A nanobody against an Actinomycetes glyoxalase-family protein

The target is a glyoxalase/fosfomycin resistance/dioxygenase domain-containing protein from Actinomycetes.

Target sequence: MSLDLIVVYTSRLDACHEFYASLGLTLVRERHGSGPEHYAATLADGTVVELYPARPDRLTGYLRLGLVLAADSPLPRGRHLLTDPDGRSVDVRVG

Starting nanobody, numbered sequentially: QVQLVESGGGLVQPGGSLRLSCAASGIDILVSRVGWYRQAPGKQRELVARSFLNLPPKYADSVKGRFTISRDNDKSTVYLQMNSLKPEDTAVYYCNIVDFGVGRGLPQDSWGQGTQVTVSS

Predicted complex (target, then binder):
Amino acid sequence: MSLDLIVVYTSRLDACHEFYASLGLTLVRERHGSGPEHYAATLADGTVVELYPARPDRLTGYLRLGLVLAADSPLPRGRHLLTDPDGRSVDVRVG
Amino acid sequence: QVQLVESGGGLVQPGGSLRLSCAASGIDILVSRVGWYRQAPGKQRELVARSFLNLPPKYADSVKGRFTISRDNDKSTVYLQMNSLKPEDTAVYYCNIVDFGVGRGLPQDSWGQGTQVTVSS
Repeated sequence: MSLDLIVVYTSRLDACHEFYASLGLTLVRERHGSGPEHYAATLADGTVVELYPARPDRLTGYLRLGLVLAADSPLPRGRHLLTDPDGRSVDVRVG
Repeated sequence: QVQLVESGGGLVQPGGSLRLSCAASGIDILVSRVGWYRQAPGKQRELVARSFLNLPPKYADSVKGRFTISRDNDKSTVYLQMNSLKPEDTAVYYCNIVDFGVGRGLPQDSWGQGTQVTVSS
């Protein structure tokens, strides 16, 4: 079993895009049919991560993510506990 | 408590240079988005320069090639080098830092008090 897709619903789409892109995530702007514009990235293991706009009643809410970044990250080696624009915990490990 | 103190503003002739500094206390700027904004009389505040981790620095079109944002993370200080200054660069310049390293809750968005830059002959 492997993770195929995770969708993060946010009312702060542009801020979340900037935050996750700053960590090195390659987010591509997408639109499917008549749906809203959103962002998608494919992780090294093939997992798709989407940032998707939503109304307050459809927000993902609290979520803790663990991300492993490549050694060429601007962050020092080790662990960094961050918060994204929506207040989600993002546990980053470098190297 | 987070405090941002800008310095380095002043009066300068066209073509001159200034270096603005923003000393941040109570904050680790390593995982922060740092930036400079400016507001001229009667105008809205506008982005001048922004720096955030892996992203290339962003500059307003009007300052590209003349201004350079930089930072010293060890000193928690953000800089704006302003070269080839023009009268239209006259404004109050504000430091902005958004701290994503808080780990819980929303990121902390902090602003300095501003420093006046006046470019006139």

All structures and binding effects here are computed rather than measured, and may be mistaken.

1. The N54K, L55Y variant's affinity is estimated to be far lower than the parent's. In the parent, CDR2 lies against the target helix: N54 hydrogen-bonds to the backbone of target S22 and L23, and L55 rests on target E18, A21 and S22. The variant cannot be placed reliably, perhaps because this snug spot has no room for longer side chains.

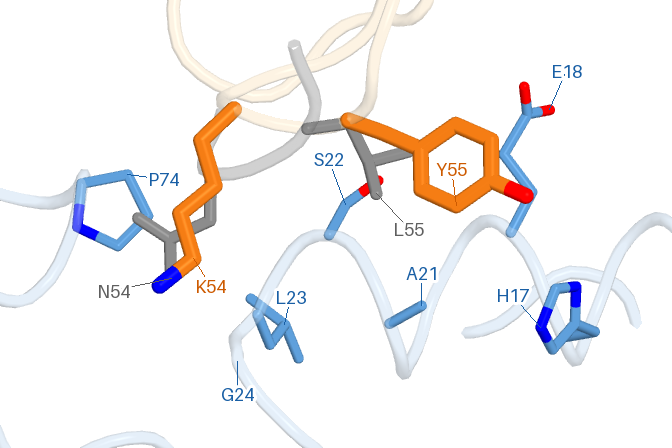
N54K and L55Y near target E18, S22 and P74, with old side chains gray, new ones orange and target residues blue. Here and below, any dashes link polar atoms that lie close in one sampled model; the text follows the consensus of the predictions, so the two can differ.

2. With L53Y and G103N, the nanobody is predicted to bind much less tightly. L53 in CDR2 normally nestles among target S22, P74 and L75, while G103 in CDR3 makes a backbone hydrogen bond to target S89. No dependable binding mode emerges. Tyrosine may be too bulky, or the loop may miss glycine's flexibility.

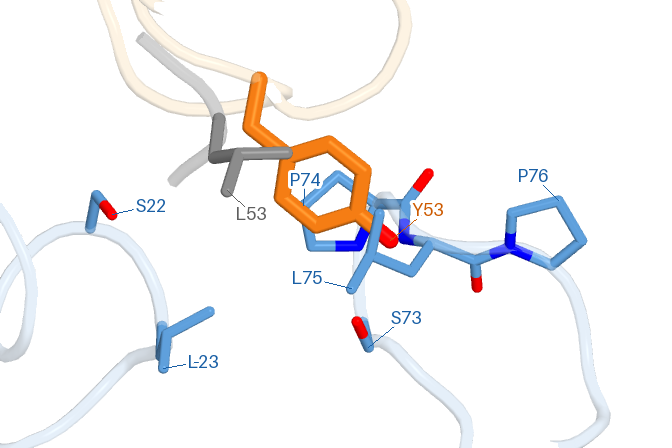
L53Y near target S22, P74 and L75, with the variant laid onto the parent's pose.

3. In the model, N54I with G101Y compromises binding. I54 still touches target S22 and P74 but gives up the hydrogen bonds of N54. Y101 in CDR3 gains a hydrogen bond to target H80 and leans on L82, yet the binder's V31, L53 and V102 each lose contact with a target neighbor. The new ring may be engaging at the expense of the surrounding fit.

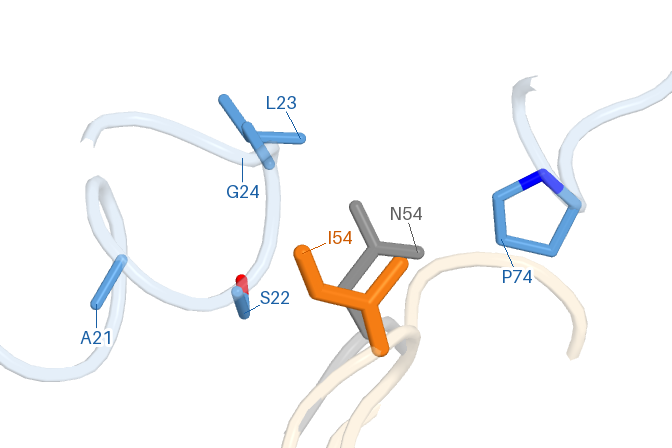
N54I beside target S22, L23 and P74.

4. The V31W, G105D variant's affinity is estimated to be lower than the parent's. The nanobody docks differently: position 31 in CDR1 leaves target L75 and L82 for R12 and P85, and position 105 in CDR3 loses its backbone hydrogen bond to target T83. Tryptophan plausibly overfills the original hydrophobic site, though the aspartate could also drive the move.

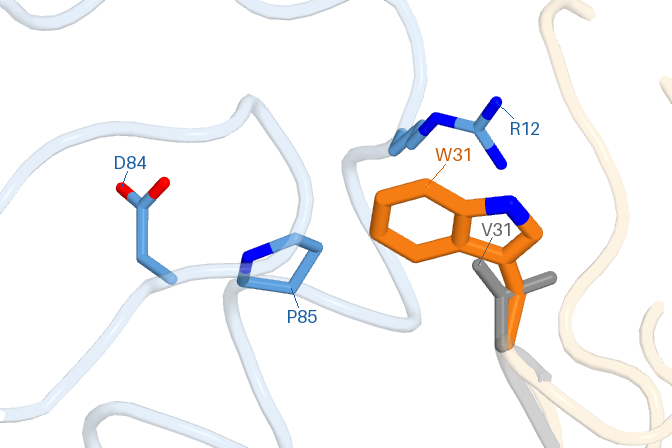
V31W near target R12 and P85, with the parent laid onto the variant's pose.

5. With R33F and G103Y, the nanobody is expected to bind far less tightly. R33 in CDR1 forms a salt bridge with target E18 that phenylalanine cannot replace, and tyrosine puts a large ring into CDR3. The lost charge is a likely contributor, but the modelled complex is too uncertain to tell.

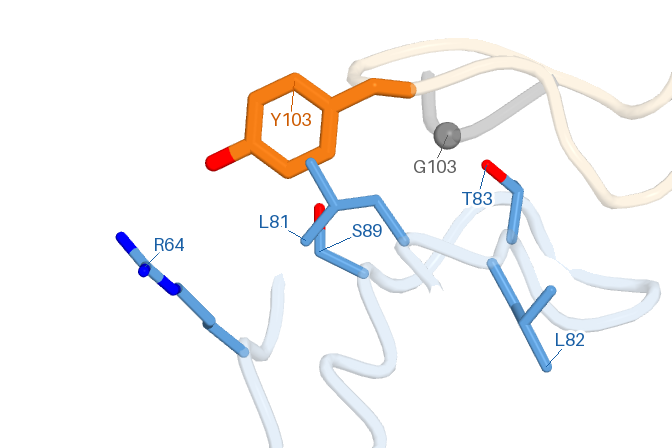
G103Y near target L81, T83 and S89.

6. By prediction, L55I with F100E severely compromises binding. F100 in CDR3 sits against target F19 and P85, and its backbone pairs with that of target T83. Glutamate brings a charge to this nonpolar patch, while isoleucine moves a branch closer to the CDR2 backbone. Either could explain why no convincing complex forms.

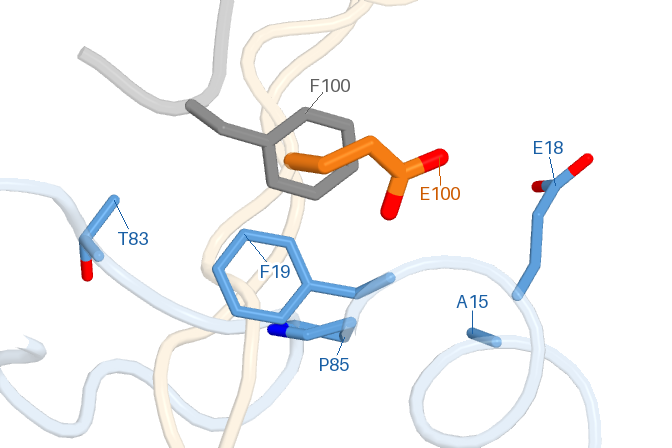
F100E near target F19 and P85, with the variant laid onto the parent's pose.

7. The D28N, F100Y variant's affinity is estimated to be higher than the parent's. Y100 keeps the phenylalanine's contacts and also reaches target D84, although the binder's V31 slips off target L75. Tyrosine may suit a nonpolar patch with a polar edge. Position 28 in CDR1 has no lasting contact either way, but removing its charge could still matter. This variant becomes the parent.

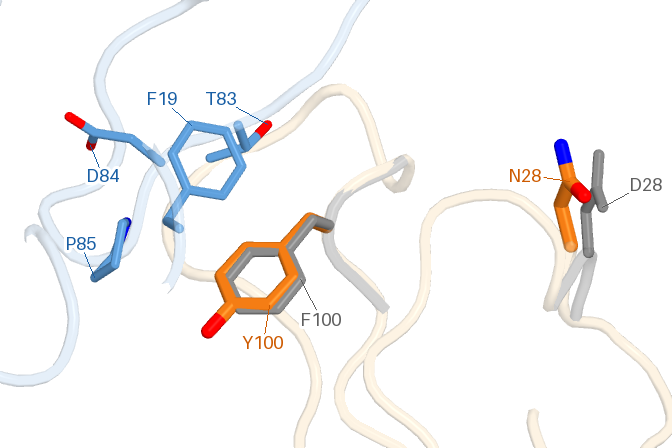
F100Y and D28N, with target F19, T83, D84 and P85.

8. With F52H and Y100F, the nanobody is predicted to bind less tightly. F52 in CDR2 covers target E18, F19 and S22, whereas histidine retains only S22, albeit with a hydrogen bond. F100 loses target D84, and the binder's N54 lets go of target L23. The smaller, more polar ring at 52 probably covers the helix less well.

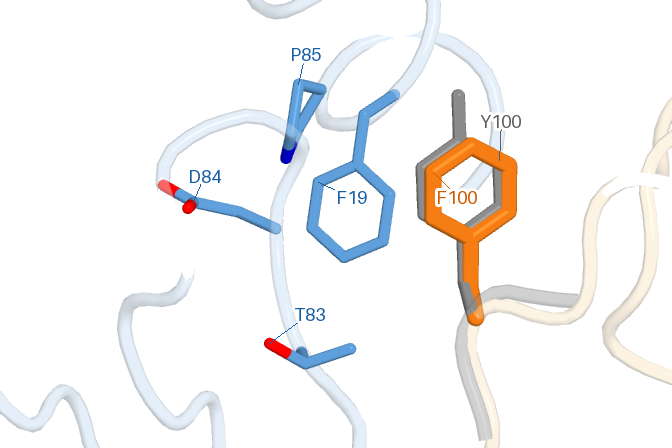
Y100F beside target F19, D84 and P85.

9. In the calculation, L53I with Y100F weakens binding. I53 keeps target P74 but loses S22 and L75, and the bond from N54 to target L23 again disappears. F100 holds all the tyrosine's contacts this time, so the visible damage is in CDR2, where leucine's shape seems to bridge helix and loop better.

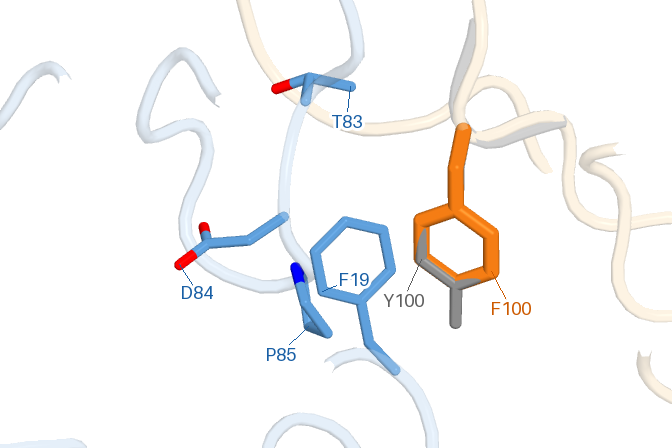
Y100F with target F19, T83, D84 and P85.

10. The V31L, R33K variant's affinity is estimated to exceed the parent's. Where valine touches only target L82, leucine spans L75, H80 and L82, so an extra carbon seems to fill the site better. K33 preserves the salt bridge to target E18, and the binder's L55 regains contact with that residue. Both mutations are carried forward.

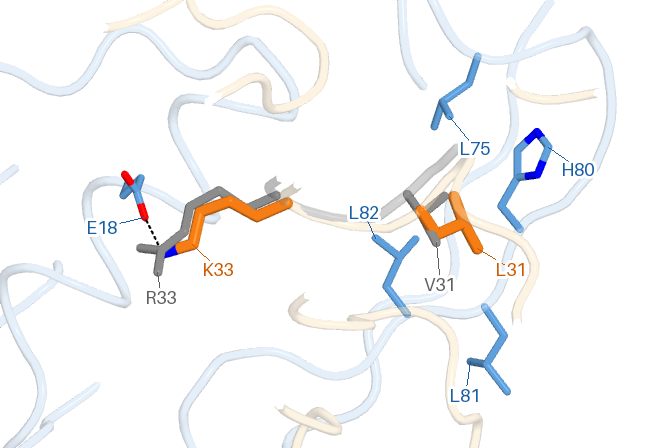
V31L and R33K with target E18, L75, H80 and L82.

11. With K33W and L55V, the nanobody is modelled as binding far less tightly. Tryptophan removes the charge that pairs with target E18, and valine shortens the side chain lying along the helix. No reliable placement is found, echoing the earlier variant with an aromatic at 33.

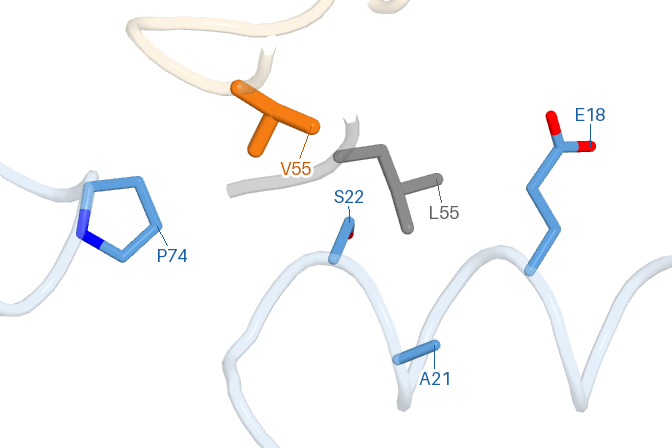
L55V near target E18, A21 and S22.

12. According to the prediction, Y100F with G101S impairs binding. F100 gains a backbone hydrogen bond to target T83 but loses D84, and S101, like glycine, only grazes target L81 and L82. The binder's L30 also loses target L75, and N54 its bond to target L23, suggesting that small CDR3 changes spread across the interface.

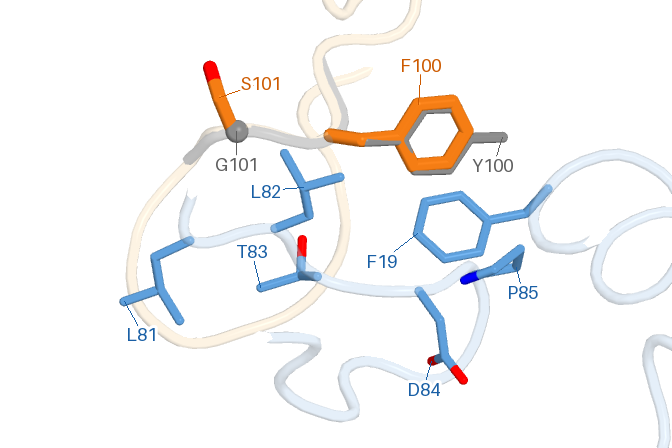
Y100F and G101S near target F19, L81, L82 and T83.

13. The N54H, P107H variant's affinity is estimated to be far below the parent's. H54 keeps the backbone pairing with target S22 and reaches G24, but lacks asparagine's other hydrogen bonds. In CDR3, P107 lies on target D84 and P85; histidine keeps only P85, and Y100 loses D84 too. Proline may brace the loop, though these modest changes do not fully explain so large a drop.

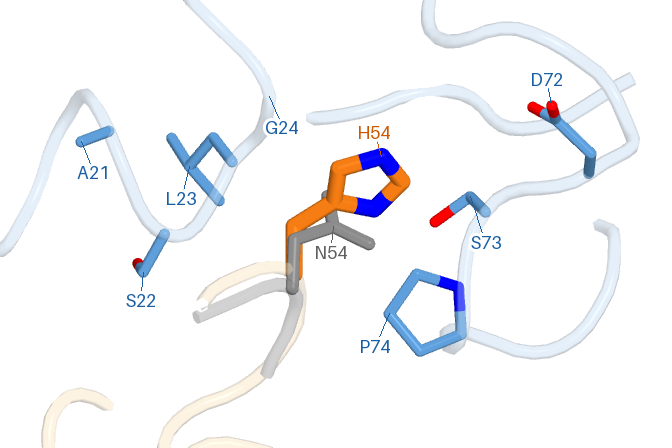
N54H near target S22, G24 and P74.

14. With Y100L and R104F, the nanobody is predicted to bind much less tightly. R104 in CDR3 only brushes target T83, so suspicion falls on losing the ring that lies against target F19 and P85. The variant has no trustworthy binding mode to confirm this.

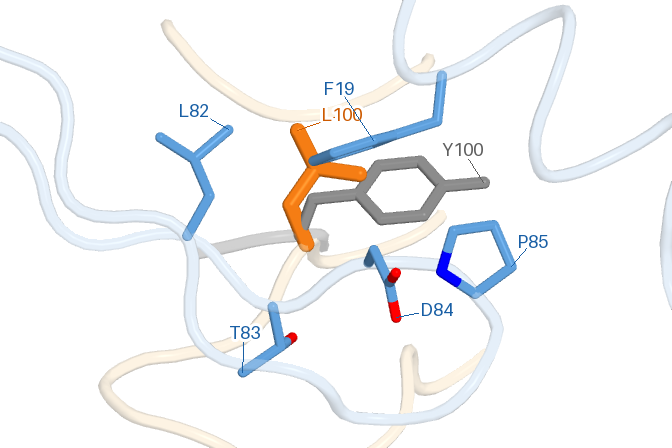
Y100L near target F19 and P85, with the variant laid onto the parent's pose.

15. In the model, N54A with G103R boosts binding. A54 sheds asparagine's side-chain hydrogen bonds yet keeps the backbone pairing with target S22 and the contact with P74, so those bonds look dispensable. R103 lies against target L81, which glycine hardly reaches. The binder's V102 gains a backbone hydrogen bond to target T83, and K33 settles against target E18. This variant becomes the parent.

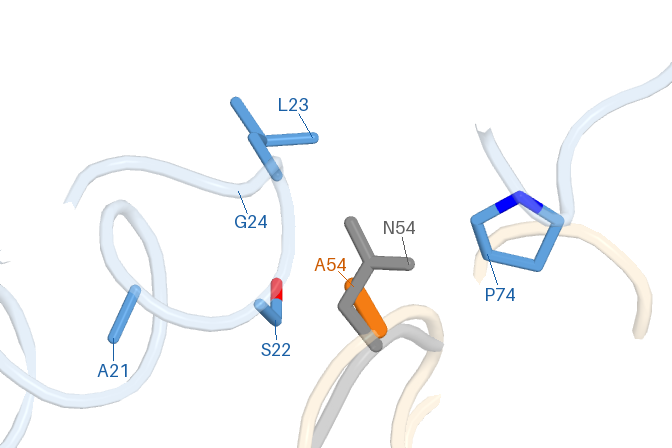
N54A beside target S22, L23 and P74.

16. The A54N, Y100F variant's affinity is estimated to be lower than the parent's. N54 restores its hydrogen bonds to the backbone of target S22 and L23, F100 matches the tyrosine's contacts, and the binder's L31 loses target H80. The contacts explain little here, but extra hydrogen bonds evidently do not guarantee a better prediction.

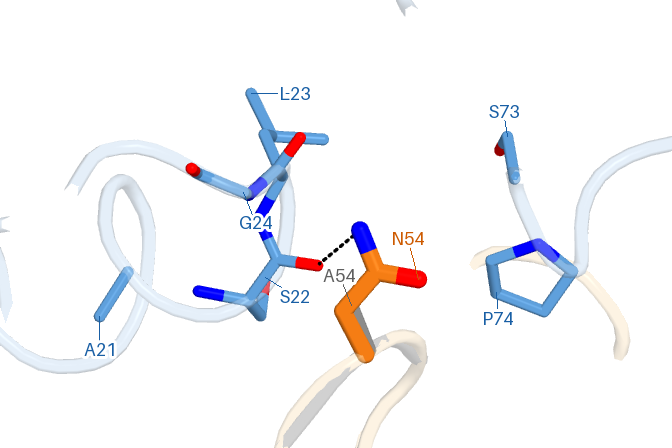
A54N near target S22, L23 and P74.

17. With L53M and Y100I, the nanobody is expected to bind far less tightly. Flexible methionine replaces the leucine between target S22 and L75, and isoleucine removes the ring against target F19 and P85. The variant cannot be docked with any assurance, like the others lacking an aromatic at 100.

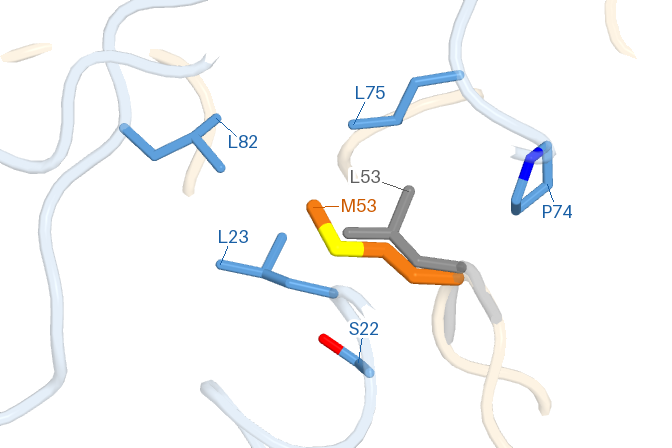
L53M near target S22, P74 and L75.

The best design is variant 15, which carries D28N, V31L, R33K, N54A, F100Y and G103R. Its interface is modelled with confidence, and its predicted binding is far better than the starting nanobody's.

Final sequence: QVQLVESGGGLVQPGGSLRLSCAASGINILLSKVGWYRQAPGKQRELVARSFLALPPKYADSVKGRFTISRDNDKSTVYLQMNSLKPEDTAVYYCNIVDYGVRRGLPQDSWGQGTQVTVSS

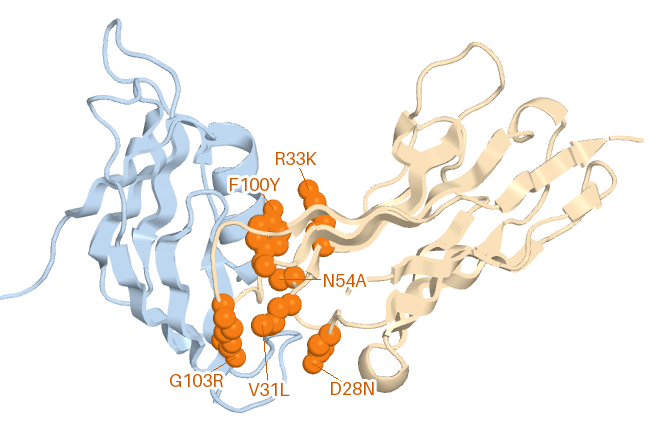
The final complex, with the target pale blue, the nanobody pale orange and side chains that differ from the start as orange spheres.

Because every mutation comes with a partner, the preferences at single positions are inferences. At the target helix, the predictions favor positive charges at binder positions 33 and 50 to meet target E18, phenylalanine at 52 over target F19, and leucine at 55. Position 54 seems best kept small, with its backbone paired to target S22. Leucines at 30, 31 and 53 suit the hydrophobic surface around target L75.

In CDR3, the predictions favor an aromatic at 100 against target F19 and P85, preferably tyrosine, since every variant reverting to phenylalanine falls behind its parent. They also favor backbone hydrogen bonds from 100 and 102 to target T83, arginine at 103 along target L81, and proline at 107 over target D84 and P85. They disfavor rings at 31, 33 and 53 to 55, branched replacements for the CDR2 leucines, and acidic or aliphatic side chains at 100.